An arginine projects from a helix near the end of the target's chain, flanked by a lysine and a leucine. The target is a fungal Arf GTPase activating protein, and the binder is a nanobody of 116 residues.

Target sequence: MSNKELTKQEITDVFKKLKAARRENKACFDCGAKNPTWSSVTFGVYLCLDCSAVHRNMGVHITFESNRSVVLDSWTVDQLRIMKVSGNANAAEWFRAHGTGNYKDAKAKYTSSAGVKYRVRIKRLCVGVS

Starting nanobody: QVQLQESGGGLVQPGGSLRLSCAASGDVSNILAMGWYRQSPGKQRELVATIFRDGSTEHVYSVKGRFTISRENAKNAWYLQMNSLKPEDTGVYYCHAVDWRNRDSWGQGTQVTVSS

This is the structural model for those sequences.
């Protein structure tokens, strides 16, 4: 079931579950700041406000605040599936396995071959509800 | 955004071969990856193979060694060479593209039937 409208409470419950299940989702993927309130749907990672602004300036991401904004109601089932199949831990493992885990320049990391392959990979995992 | 059209499906005996083609038009210069998916009746659509902008490819385990994804940039065309076909390969095969804005494009599918 793709792009079915969800209630705000349903979306909130999904994010609570995702963050409770994996502690890595409780820290910013890029800088480690606690309690990130934004998400990159393109890479399925959680970001603090400052790091989400860096991603927006790279021109390659849609970022939504996961807990506390009017944009929460605009999350689709497909976008939530991205967050479920990815998450900070899976993204970190991928970038480490592809030689980019220690990159400090966000643009270099996310526009690299590894970054391009990862964002395609997680979309592929969400096709057909599998 | 890009438009995709598959062709090359058909009926073939087990052990046979087919080559599927996917023609792309529109904003083809911004494609990050192309893929082939397949769907049997009553089942979920599943990934078969992916080719990335840098030319690297990935194939799922069940088709590795039998299927090969490739591309011909001059024609904006992508192919799935399917060898040693089995009845379980039967299904509708879809060409899929992901562009740099993370948009998905799908063809309408081409039927592949493997049976004696």
């Amino acid at each position: 079931m793709s792009n079915k409208e969800l209630t705000k409470q349903e979306i909130t419950d999904v994010f609570k579950k995702l963050k409770a299940a994996r502690r890595e989702n409780k820290a910013c993927f890029d800088c480690g700041a606690k309690n990130p309130t934004w998400s990159s749907v393109t890479f399925g990672v959680y970001l603090c406000l400052d790091c989400s602004a860096v991603h927006r300036n790279m021109g390659v991401h849609i970022t939504f605040e996961s807990n506390r904004s009017v944009v929460l109601d605009s999350w689709t089932v497909d976008q939530l599936r991205i967050m479920k199949v990815s998450g900070n831990a899976n993204a970190a493992e991928w970038f480490r396995a592809h030689g980019t885990g220690n990159y400090k320049d966000a643009k270099a990391k996310y526009t690299s071959s590894a970054g391009v392959k990862y964002r395609v990979r997680i979309k592929r995992l969400c096709v057909g509800v599998s | 955004q890009v438009q995709l059209q598959e062709s090359g499906g058909g009926l073939v005996q087990p052990g046979g071969s087919l080559r599927l083609s996917c023609a792309a038009s529109g904003d083809v210069s911004n494609i990050l990856a192309m893929g082939w998916y397949r769907q049997s009746p009553g089942k979920q659509r599943e990934l078969v193979a992916t080719i990335f902008r840098d030319g690297s490819t990935e194939h799922v385990y069940s088709v590795k060694g039998r299927f090969t994804i490739s591309r011909e940039n001059a024609k904006n065309a992508w192919y799935l060479q399917m060898n040693s076909l089995k009845p379980e390969d039967t299904g509708v095969y879809y060409c899929h593209a992901v562009d740099w804005r993370n948009r998905d494009s799908w063809g309408q599918g081409t039927q592949v039937t493997v049976s004696s």

Residues are numbered sequentially along each chain, not by an antibody scheme. All structures, and every verdict on whether binding rises, falls or holds, come from computation rather than measurement. Each step mutates the running best, initially the starting nanobody, which cannot be placed reliably on the target.

## Step 1: positions 50 and 98

What do T50→M in CDR2 and V98→L in CDR3 do to the nanobody?

Result: The pair is predicted to impair binding. Both side chains grow, but the binder has no dependable placement before or after, so no contact explains the decline.

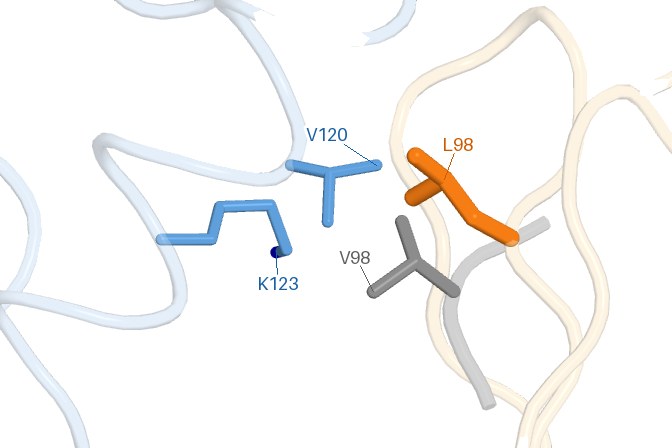
V98→L is shown with target V120 and K123; in close-ups the old side chain is gray, the new one orange and the target's residues blue. Throughout, dashed lines are the polar contacts of just the one model drawn; the text counts only contacts that most of the models share.

## Step 2: position 33

How does A33→M in CDR1 fare?

Result: The modelled interface deteriorates. With methionine replacing the small alanine, the pose remains uncertain and the cause is unclear.

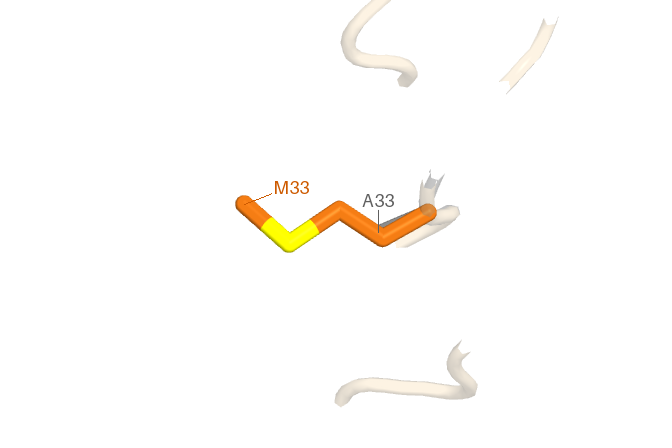
A33→M is shown with the designs overlaid and no target residue near enough to draw.

## Step 3: positions 32 and 104

What comes of two aromatic rings, L32→F in CDR1 and D104→Y in CDR3?

Result: Together they are predicted to impair binding. The binder gains bulk and loses a negative charge, but still has no trustworthy contacts to interpret.

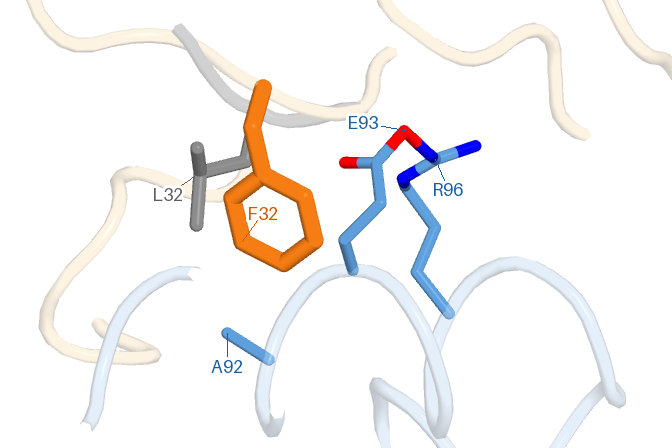
L32→F is shown in an overlay with target A92, E93 and R96.

## Step 4: positions 52 and 56

What if CDR2 takes F52→A and S56→Y?

Result: The modelled interface worsens. Removing one ring and adding another further along leaves the placement unresolved, and neither mutation can be singled out.

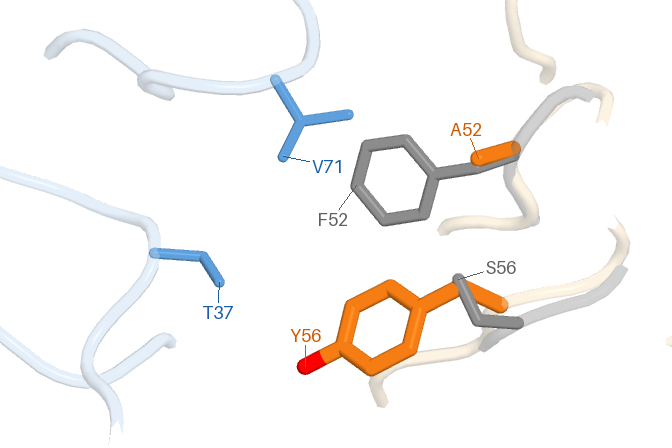
F52→A and S56→Y are shown in an overlay with target T37 and V71.

## Step 5: position 56

What does S56→T in CDR2 do alone?

Result: It is predicted to impair binding. Threonine keeps the hydroxyl and adds a methyl group, but without a settled pose the reason is unknown. The starting nanobody remains the running best.

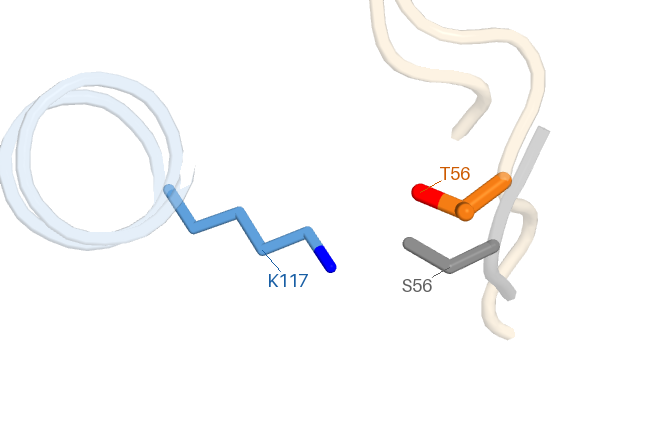
S56→T is shown with target K117.

## Step 6: positions 52 and 56

How do F52→Y and S56→E act together in CDR2?

Result: The modelled interface improves, and a credible pose appears. Binder Y52 rests against target K117 and V120, while binder E56 lies along K117 and forms a salt bridge with it. A negative charge plausibly suits this lysine better than the neutral serine, threonine and tyrosine seen at 56, though Y52 may share the credit. Both mutations are carried forward.

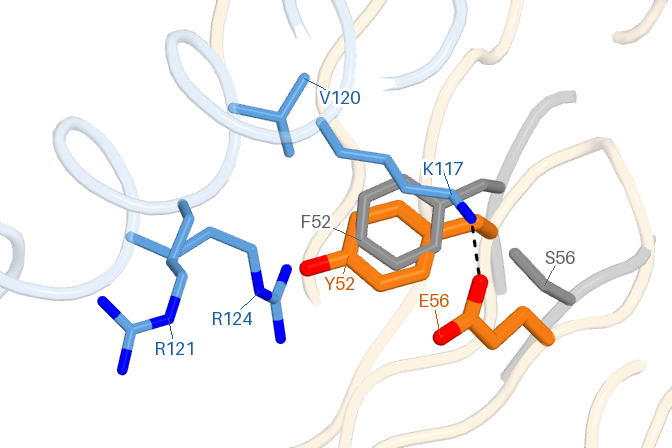
F52→Y and S56→E are shown with target K117, V120, R121 and R124.

## Step 7: positions 96 and 103

What follows from H96→L and R103→N in CDR3?

Result: The pair is predicted to impair binding severely. In the running best, binder H96 leans on and hydrogen-bonds to target R124, the arginine near the chain's end, while binder R103 only grazes target K123. The variant loses its defined pose. Leucine's side chain cannot hydrogen-bond, a likely cause, although the mutations are not tested separately.

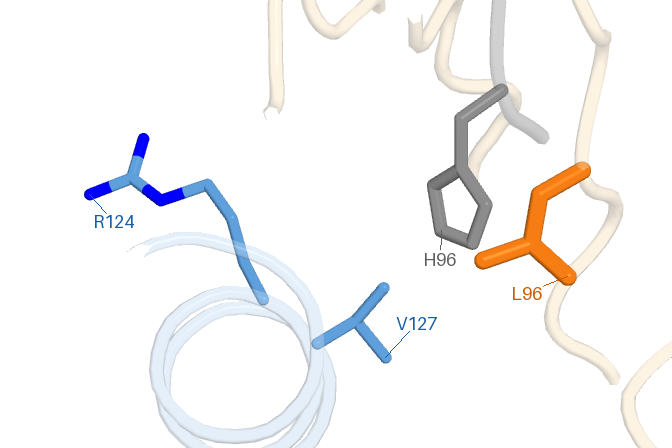
H96→L is shown with target R124 and V127.

## Step 8: position 102

What is the effect of N102→D in CDR3?

Result: This mutation is predicted to improve binding greatly. The binder's asparagine hydrogen-bonds to target R119; aspartate, similar in shape but negatively charged, makes a salt bridge there instead. The backbone hydrogen bond to target K123 persists, though packing against that lysine goes.

Elsewhere, binder L47 settles against target R124 and L125, binder D54 meets target K117, and binder Y52 leaves target V120. The new charge pair probably drives the gain, and D102 joins the running best.

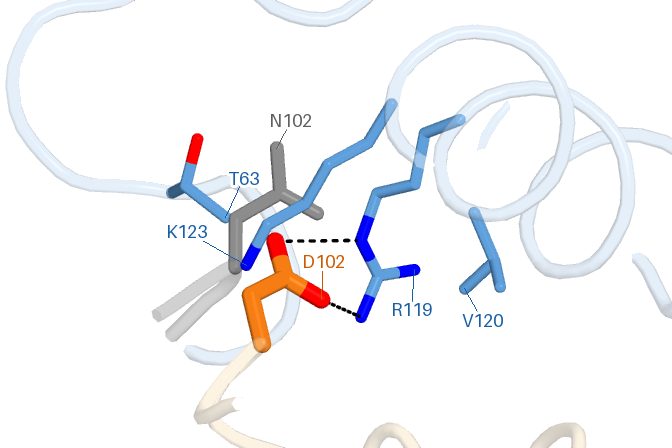
N102→D is shown with target T63, R119, V120 and K123.

## Step 9: position 35

What happens with G35→R in CDR1?

Result: The modelled interface deteriorates sharply. The binder's glycine only brushes target R124, and with arginine there the binder has no reliable placement. A long, positive side chain probably crowds and repels the target's arginine.

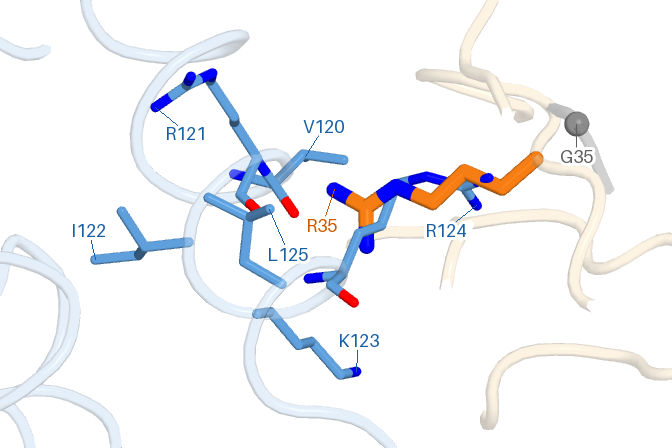
G35→R is shown in an overlay with target V120, R121, I122, K123, R124 and L125.

## Step 10: positions 56 and 103

How does the binder respond to E56→H in CDR2 and R103→E in CDR3?

Result: These mutations are predicted to impair binding heavily. In the running best, binder E56 bridges to target K117 and hydrogen-bonds to target H98, whereas binder R103 has no lasting target contact. The variant's pose is uncertain. Losing the acid at 56 is the likelier cause, but R103→E may contribute.

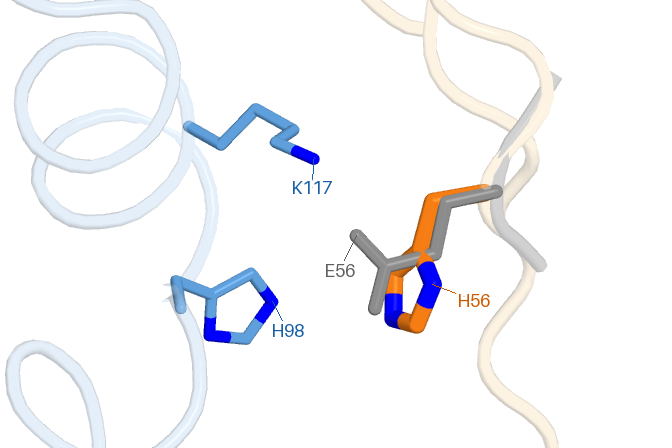
E56→H is shown in an overlay with target H98 and K117.

## Step 11: positions 34 and 96

What do M34→F in CDR1 and H96→D in CDR3 bring?

Result: The modelled interface improves. At binder position 96, histidine's hydrogen bond and packing with target R124 give way to a salt bridge from aspartate. F34, like the methionine, merely skims R124. Binder D102 now also nestles against target R119, while binder D104 loses its salt bridge to target K123.

Pairing an acid with R124 is the more evident explanation, though a role for F34 cannot be excluded. Both mutations are kept.

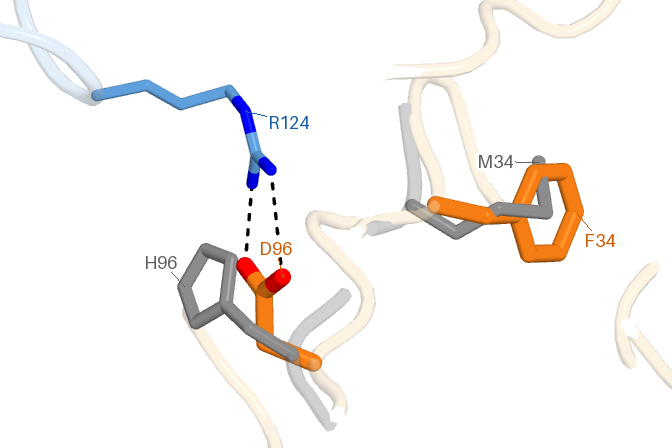
H96→D and M34→F are shown with target R124.

## Step 12: positions 54 and 58

What about D54→E with E58→H in CDR2?

Result: A large loss of binding is predicted. In the running best, binder D54 lies against target K117 in a salt bridge, and binder E58 rests on target W94 while bridging to target R121. Lengthening one acid and replacing the other leaves no dependable pose. Either could be responsible.

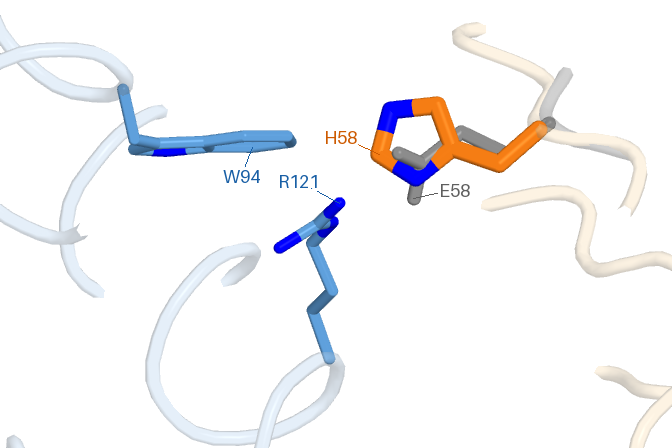
E58→H is shown in an overlay with target W94 and R121.

## Step 13: positions 50 and 52

Where do T50→A and Y52→H in CDR2 lead?

Result: The modelled interface deteriorates markedly. Binder T50 presses against and hydrogen-bonds to target R124, which alanine hardly reaches. Binder H52 contacts target V120, whereas the tyrosine lies against K117.

The pose shifts: binder Y37 and A49 lose their hydrogen bonds with R124, and binder D54 its packing against K117. The threonine's hydroxyl may help hold this arrangement, but its effect is not isolated.

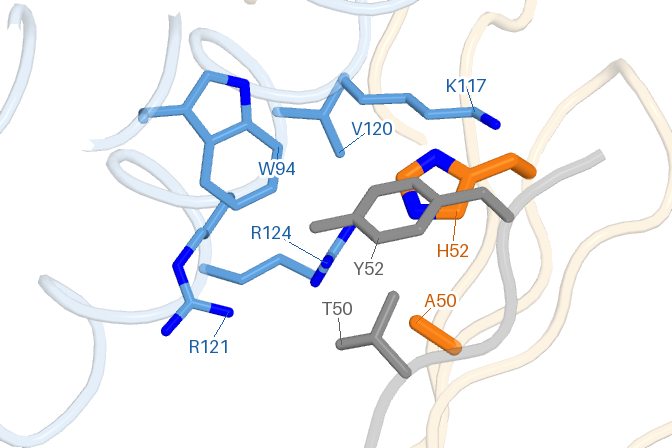
Y52→H and T50→A are shown with target W94, K117, V120, R121 and R124.

## Step 14: position 35

How does G35→R in CDR1 fare now that the binder carries F34 and D96?

Result: It is again predicted to impair binding severely. Glycine's faint contact with target R124 gives way to an unresolved pose. Even with aspartate at 96, this spot appears too tight or too positive for arginine.

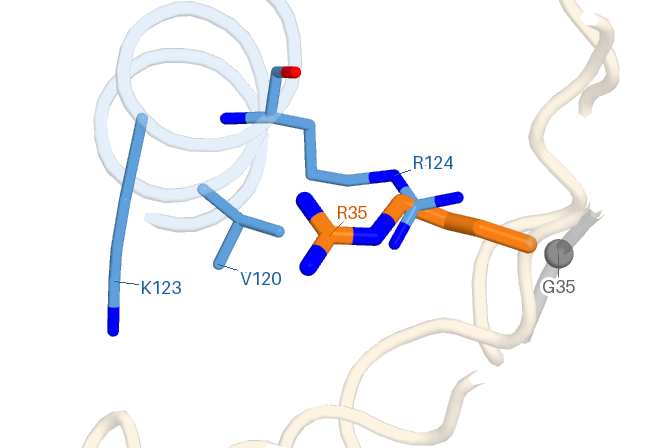
G35→R is shown in an overlay with target V120, K123 and R124.

## Step 15: positions 54 and 58

What if D54→E is paired with E58→Y in CDR2?

Result: The modelled interface deteriorates greatly, and the binder adopts a different pose. Binder position 54 trades its salt bridge with target K117 for a glancing contact with K123. Binder position 58 leaves target W94 and R121; the tyrosine hydrogen-bonds to the backbone of target M58 and G59 and lies against G59, V60 and H61.

These contacts apparently do not replace the lost charge pairs. As in step 12, D54→E accompanies removal of the acid at 58, so their effects remain entangled.

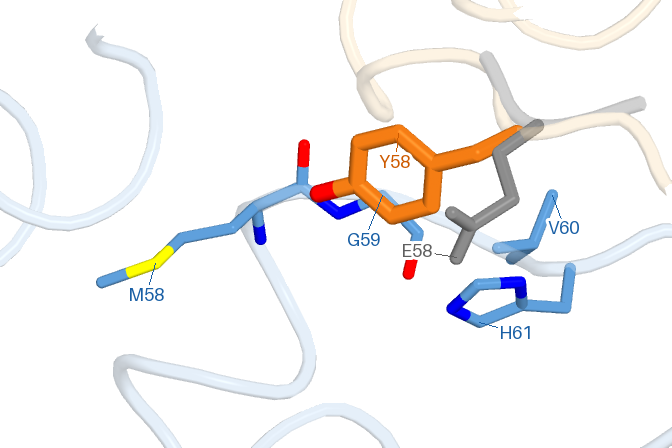
E58→Y is shown in an overlay with target M58, G59, V60 and H61.

## What this target wants

The overall best design comes from step 11 and carries M34→F, F52→Y, S56→E, H96→D and N102→D. It is predicted to bind far better than the start, with a confidently modelled interface.

Final nanobody: QVQLQESGGGLVQPGGSLRLSCAASGDVSNILAFGWYRQSPGKQRELVATIYRDGETEHVYSVKGRFTISRENAKNAWYLQMNSLKPEDTGVYYCDAVDWRDRDSWGQGTQVTVSS

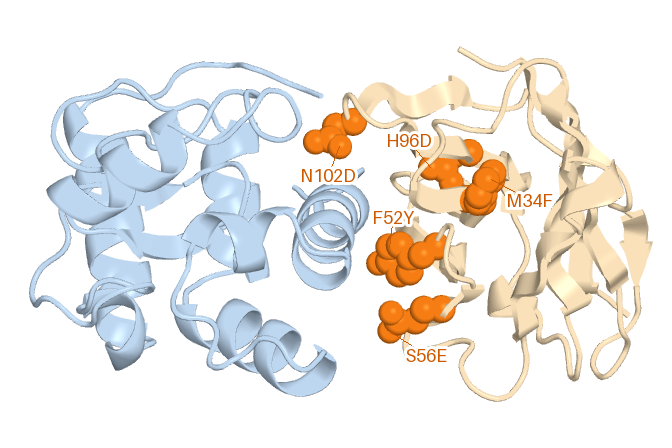
The whole final complex is shown with the target pale blue, the binder pale orange and side chains that differ from the start as orange spheres.

The predictions favor acids facing the target's basic helix: binder D102 at R119, D96 at R124, D54 and E56 at K117, and E58 at R121. The evidence is cleanest for D102, whose mutation is tested alone.

They also favor retaining the binder's other partners for target R124: hydrogen bonds from T50, Y37 and the A49 backbone, and nonpolar contact from L47 and V98. Further packing comes from binder L32 against target V116 and V120, Y52 against K117, W100 against H61 and R101 against F64, though none is tested alone.

The predictions argue against arginine at binder position 35 and, less certainly because those mutations come in pairs, against leucine at 96, alanine at 50, lengthening D54, or removing the acids at 56 and 58.